Editing a minibinder against a plasmid stabilization system protein

The target is a bacterial plasmid stabilization system protein.

Target sequence: MKYSFHPEAEIEFIEAIEYYEERESGLGYDFAIEVYSAIERMIAFPKAWPIIEEDIRRSLVRRFPYGILYSAEKEGVCIVAVMHLHREPKYWKHRI

Starting binder: QKFLSAEELYELQMEIQEEMEELVSQFLEAKKSGKKMSEEEKEELKEKLEKLYEKAEELYKIMLEKGYDKAITKEDKKDFKEFYIEMYEQIKNQ

The two are predicted to dock like this:
């Protein structure tokens, strides 16, 4: 199985990495590791995580207050958002 | 408890999801190691998965009784059961 990032989700991912790295050296790297680990879990069990809207599901990033919003596709997952959990719930809707 | 507030239901949902993330992570790490899991390790994972499934079924029962998004809740319930069956089989065969 494969995965892809919506362009705006990729920007969110990079910005969050930079944010955490600026707080503490190495923390951005830790965040990236946890995001990739969450993606591995999605690929292994694409329909395991709850639906939040339409066909979009949310998996949690460990250690960090982030979720990953994704759609389960036939050949993989499409990452729609790398979202801070306290952000406005539907800000990402235009991406789908 | 059958009469959880919306906040308590959200907290239970988050707890279940966090436990699921930890359980799946533990399984995938063992799988990537290339080593066969001992029967004790398999039993530990199976027990965690069974307890997680029991919590999820309780959550879905309460959500359906309260009338929360019935179509979505029914689909999540079905999908979680399929995840449980699939993961149990993968653990057994590891």
């Amino acid at each position: 199985m494969k995965y892809s990032f919506h362009p705006e989700a990729e920007i969110e991912f990079i910005e969050a990495i930079e944010y955490y790295e600026e707080r503490e050296s190495g923390l951005g790297y830790d965040f990236a590791i946890e995001v990739y680990s969450a993606i591995e879990r999605m690929i292994a069990f694409p329909k395991a995580w709850p639906i939040i809207e339409e066909d979009i599901r949310r998996s949690l990033v460990r250690r960090f207050p982030y979720g990953i919003l994704y759609s389960a596709e036939k050949e993989g997952v499409c990452i729609v958002a790398v979202m801070h959990l306290h952000r406005e719930p539907k800000y990402w809707k235009h991406r789908i | 408890q059958k009469f959880l507030s919306a906040e308590e239901l959200y907290e239970l949902q988050m707890e279940i999801q966090e436990e699921m993330e930890e359980l799946v992570s533990q399984f995938l790490e063992a799988k990537k190691s290339g080593k066969k899991m001992s029967e004790e390790e398999k039993e530990e994972l199976k027990e965690k998965l069974e307890k997680l499934y029991e919590k999820a079924e309780e959550l879905y029962k309460i959500m359906l009784e309260k009338g929360y998004d019935k179509a979505i809740t029914k689909e999540d319930k079905k999908d979680f059961k399929e995840f449980y069956i699939e993961m149990y089989e993968q653990i057994k065969n590891q």

All structures and binding outcomes here are computer predictions, not measurements.

1. Problem: Does E18->D/I72->A/E86->N make the binder weaker? Solution: Yes, it is predicted to be far weaker. All three side chains shorten. Binder A72 loses the hydrophobic contact with target I51, N86 only grazes target F45, and D18 gives up a faint touch on target L60. Binder Q17 and E21 also lose hydrogen bonds to the target backbone. No single edit can be blamed.

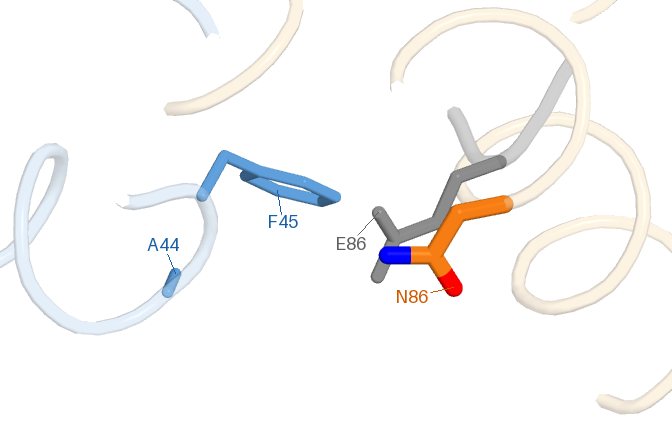
E86->N near target A44 and F45, with the old side chain gray, the new one orange and target residues blue. Here and below, any dashes link polar atoms that lie close in one sampled model; some don't hold up in repeat predictions, and the text doesn't count them.

2. Problem: Does Q17->D push affinity up or down? Solution: Down, in the prediction. Q17, on the binder's first helix, lies against target W49, P50 and L60 and hydrogen-bonds to the backbone of R58. The shorter aspartate hardly reaches them, and binder E21 loses its hydrogen bonds to target W49 and S59. With these neighbors, glutamine's reach seems useful.

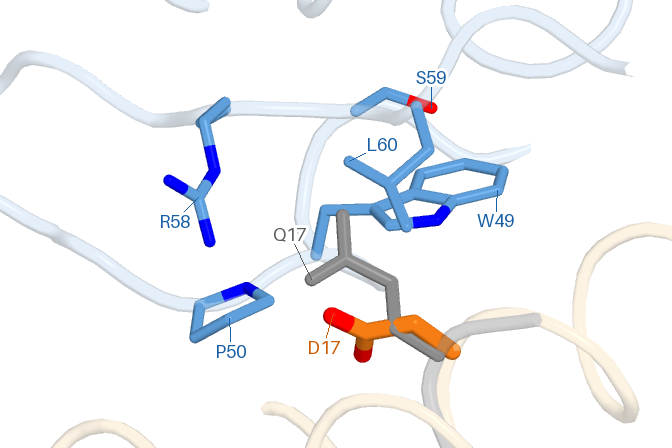
Q17->D beside target W49, P50, R58 and L60.

3. Problem: Should the E21->Y variant bind worse than the incumbent, the best design so far? Solution: Yes, much worse by prediction. Binder E21 sits among target R41, W49 and L60. Tyrosine keeps those neighbors but gives up the salt bridge to R41 and the hydrogen bonds to W49 and S59. The ring may be too bulky for this site.

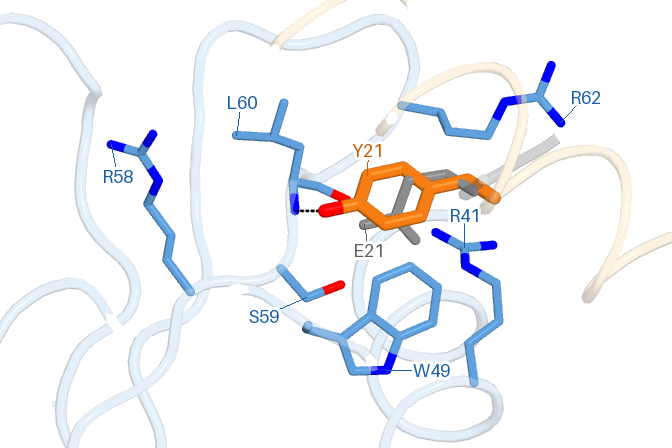
E21->Y among target R41, W49, L60 and R62.

4. Problem: Is E21->S affinity-enhancing, affinity-reducing or neutral? Solution: It is predicted to be affinity-enhancing, and becomes the incumbent. Serine rests against target R41 and R62, without glutamate's salt bridge or hydrogen bonds, while binder S25 switches its hydrogen bond from target R62 to R41. The salt bridge is thus dispensable. The contacts do not explain the gain, though a small residue may let the helix settle more comfortably.

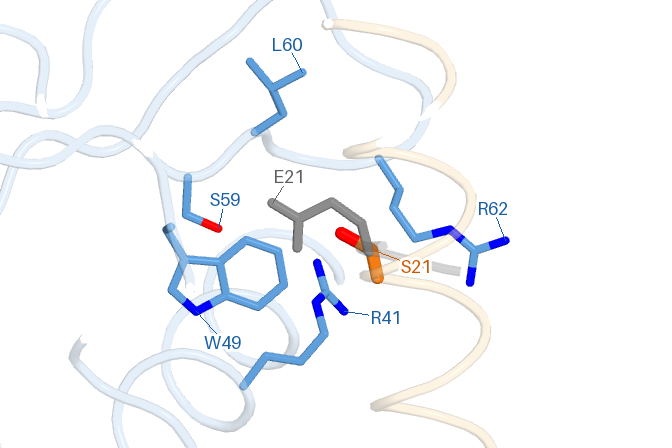
E21->S among target R41, W49, L60 and R62.

5. Problem: Does Q1->S weaken the binder? Solution: No, predicted binding is equivalent, and the incumbent stays. Neither residue, at the binder's N-terminus, makes lasting contact with the target.

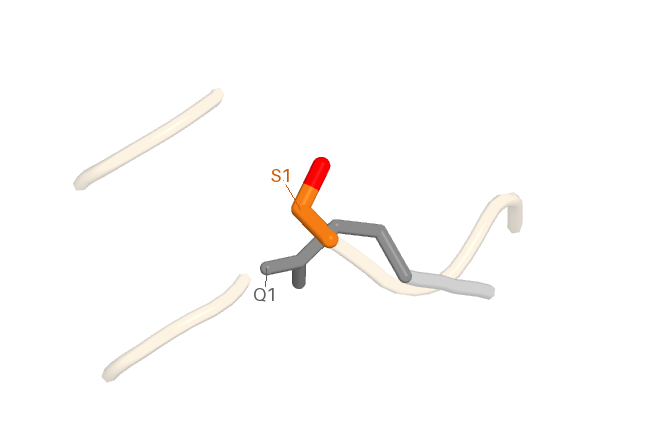
Q1->S, with no target residue near enough to draw.

6. Problem: Which way does M20->Y/F80->V/F83->L move affinity? Solution: Sharply down, according to the model, which cannot place this binder reliably. In the incumbent, binder M20 covers target A48 and W49, F83 covers F45 and A48, and F80 brushes A48. Enlarging one side chain while shrinking two may spoil the fit around this target loop, but there are no trustworthy new contacts to check.

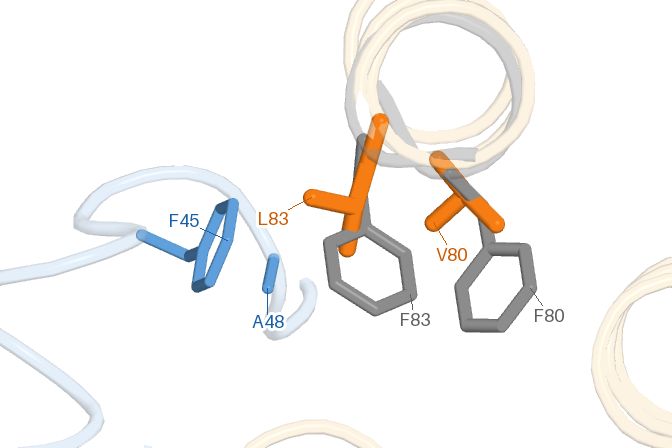
F80->V and F83->L near target F45 and A48.

7. Problem: Should V24->M bind worse than the incumbent? Solution: Yes, the prediction is worse. Binder V24 fits against target R41 and F45, and methionine reaches W49 as well. Elsewhere, binder Q17 slips off target P50, and I72 moves from target I51 to P50. The longer side chain may nudge the binder out of position.

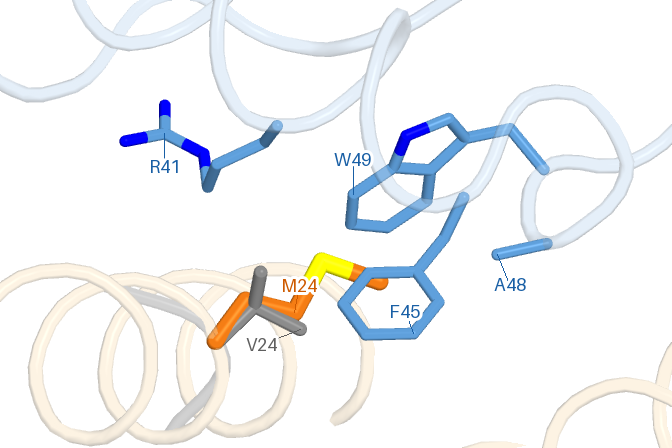
V24->M beside target R41, F45 and W49.

8. Problem: How would you classify V24->I/L28->I/D76->S? Solution: Neutral in the model, so it is not kept. Binder I24 touches the same target residues as methionine did, suggesting that shape matters more than the added W49 contact. I28 preserves leucine's contacts with E40, R41 and A44 on the target helix. S76 keeps aspartate's hydrogen bond to the target I51 backbone, which apparently needs no charge.

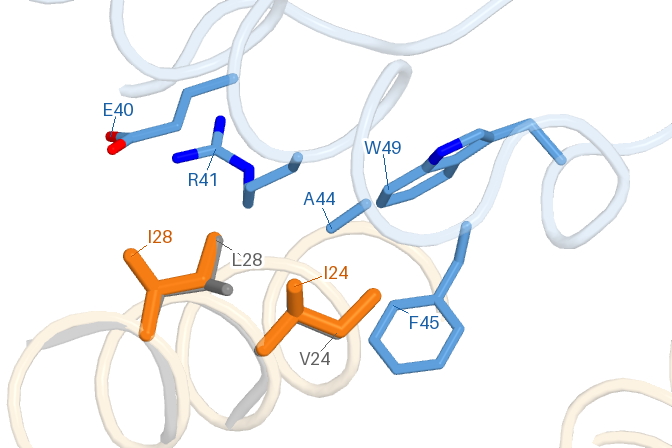
V24->I and L28->I against target E40, R41, A44, F45 and W49.

9. Problem: Does Q17->D/M20->A/D76->N give a weaker binder? Solution: No, a stronger one by prediction, and it becomes the incumbent. Binder D17 lies on target W49 and P50, with its backbone hydrogen-bonded to W49. A20 touches only W49, and N76 retains the bond to the target I51 backbone. Binder Y10, Q13 and E18 gain contacts with target R58, P50 and L60, respectively. Q17->D hurt in variant 2, so context matters: smaller residues at 20 and 21 may let the helix approach more closely. None of the three edits can be credited alone.

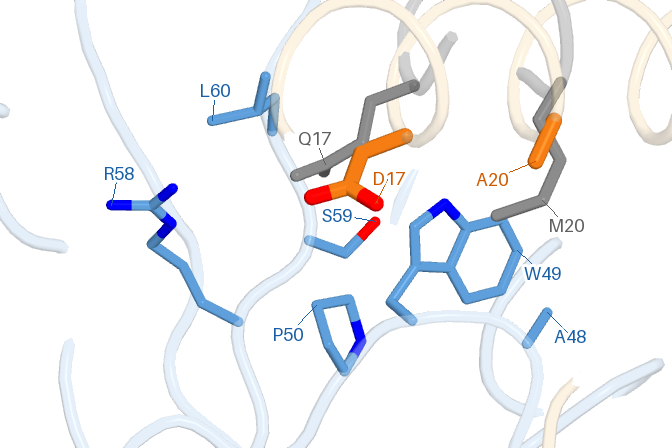
Q17->D and M20->A beside target A48, W49, P50 and L60.

10. Problem: Does I72->R/I85->E/M87->F raise or lower affinity? Solution: Neither, the model suggests, and the incumbent stands. R72, on the binder's third helix, keeps contact with target I51 and adds a hydrogen bond to the I52 backbone and a salt bridge to E53. F87 replaces methionine against target F45, and position 85 stays off the interface. Lost contacts from binder V24 to target W49 and binder F27 to target F45 might offset any gain.

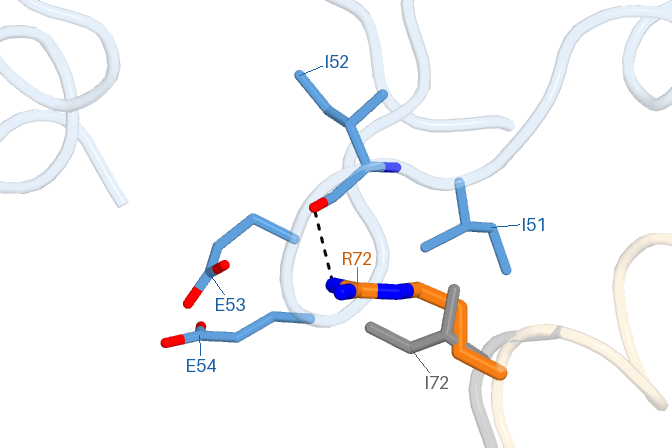
I72->R near target I51, I52 and E53.

11. Problem: Should E18->M/I72->T/F83->M bind worse than the incumbent? Solution: No, it is expected to bind about as well, and is not adopted. Binder M18 keeps target L60 and reaches R62, T72 still touches target I51, and M83 covers target F45 and A48 as phenylalanine did. An aromatic ring at 83 appears optional.

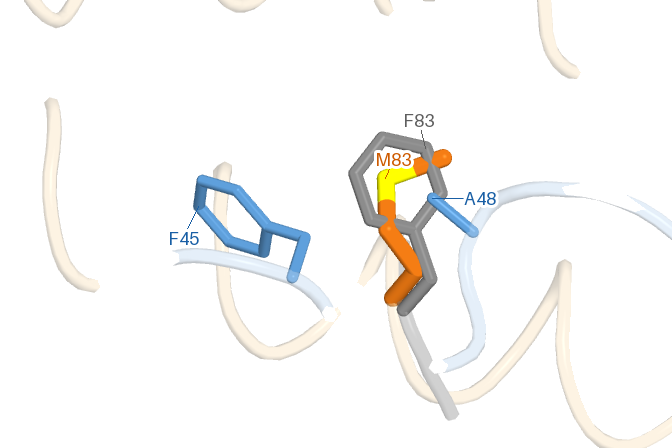
F83->M against target F45 and A48.

12. Problem: Is E18->R/L28->M/F83->G enhancing, reducing or neutral? Solution: It reduces predicted affinity. Binder R18 still meets target L60, and M28 keeps target E40, R41 and A44. G83 abandons target F45 and A48, while binder A20 and E86 lose target W49 and F45. Glycine, which removes hydrophobic surface and favors helices poorly, is the likeliest cause, though it is not tested alone.

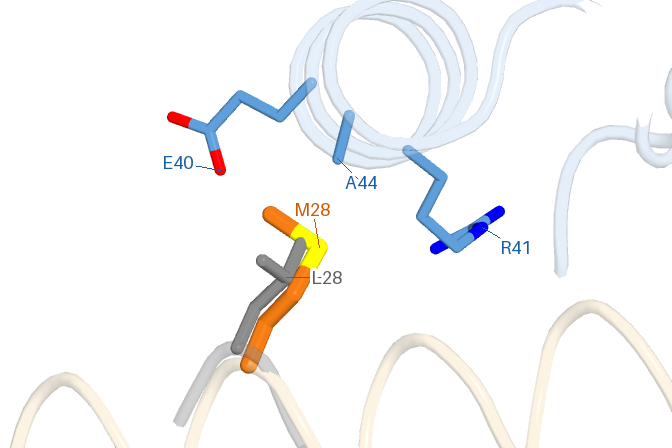
L28->M against target E40, R41 and A44.

13. Problem: Does A20->W weaken binding? Solution: Yes, greatly, in the prediction. Like alanine, tryptophan touches target W49, and it adds packing and a backbone hydrogen bond at target A48. However, binder Y10 loses its bond to target R58, Q13 leaves target P50, and D17 trades its bond to target W49 for one to L60. The large ring probably displaces this stretch of helix.

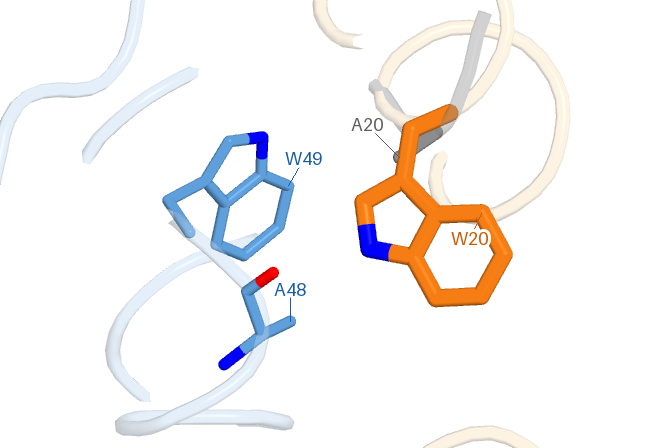
A20->W beside target A48 and W49.

14. Problem: Does Q13->I/S21->E/S25->Y send affinity up or down? Solution: Down, as modelled. Binder E21 forms salt bridges with target R41 and R62 but lacks the hydrogen bond that S21 makes to target W49 in the incumbent. Y25 leans on target R62 instead of bonding to R41, I13 leaves target P50, and binder Y10 loses target R58. The result agrees with a preference for serine at 21, although all three edits may contribute.

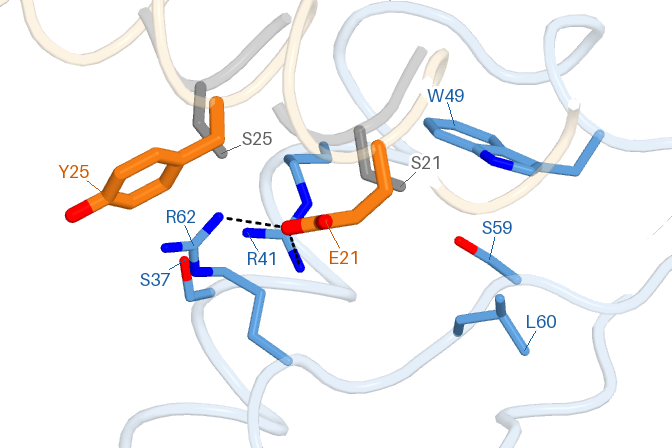
S21->E and S25->Y near target R41, W49 and R62.

15. Problem: Would E18->L be expected to bind worse than the incumbent? Solution: No, predicted binding is about the same, and the edit is left out. Leucine rests on target L60 just as glutamate does. The carbon portion of either side chain seems sufficient, so extra hydrophobicity brings no evident reward.

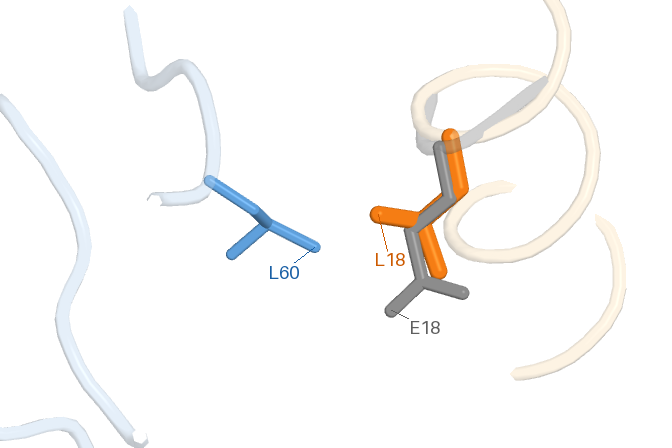
E18->L against target L60.

16. Problem: In which class does I72->R belong on its own? Solution: Neutral, by prediction, so the incumbent remains. Arginine again keeps target I51, bonds to the I52 backbone and pairs with E53, this time with no contacts lost elsewhere. Such polar interactions may only repay the cost of shedding water and immobilizing a flexible side chain.

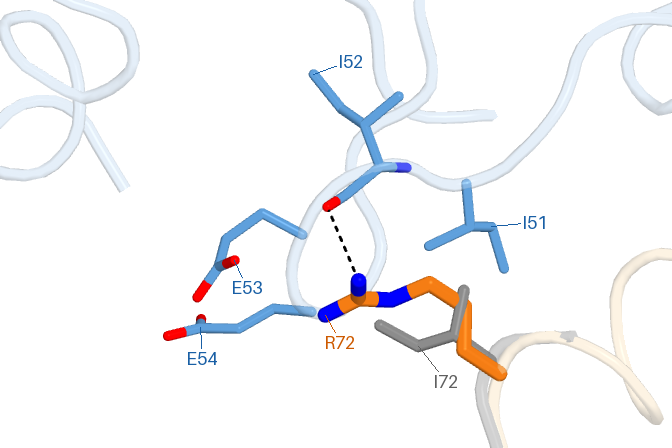
I72->R alongside target I51, I52 and E53.

The best design overall is variant 9, which carries Q17->D/M20->A/E21->S/D76->N and is predicted to bind better than the starting binder.

Final binder: QKFLSAEELYELQMEIDEEASELVSQFLEAKKSGKKMSEEEKEELKEKLEKLYEKAEELYKIMLEKGYDKAITKENKKDFKEFYIEMYEQIKNQ

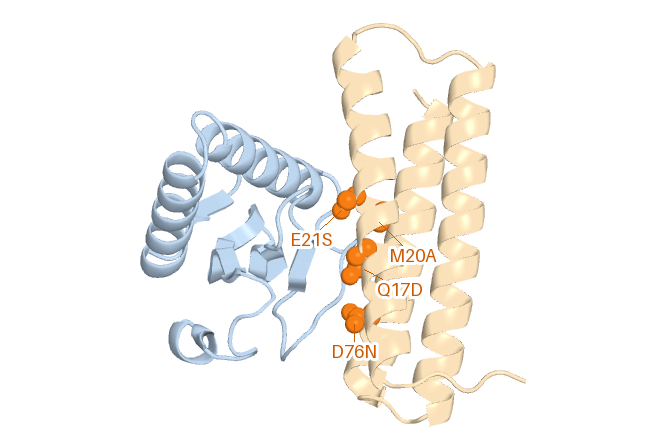
The final complex, with the target pale blue, the binder pale orange and side chains that differ from the start as orange spheres.

The predictions favor a binder whose first and third helices flank the target loop from F45 to I51. On the first helix, they favor small residues facing target W49 and R41: serine at 21, and alanine at 20 in company with D17 and N76. Binder 24 suits valine or isoleucine, and 28 a hydrophobic side chain against the target helix. Binder Y10, S25 and K32 supply polar links to target R58, R41 and E40.

On the third helix, the predictions favor phenylalanine or methionine at 83 and 87 against target F45, and a small polar residue at 76 to bond with the target I51 backbone. Binder D79 pairs with target R57. Positions 18 and 72 accept varied side chains, provided, it seems, that they reach target L60 and I51.

The predictions argue against large rings at binder 20 or 21, methionine at 24, aspartate at 17 while M20 and E21 remain, and probably glycine at 83. Extra salt bridges bring no predicted gain in these variants, and a close fit around the target loop appears to matter more.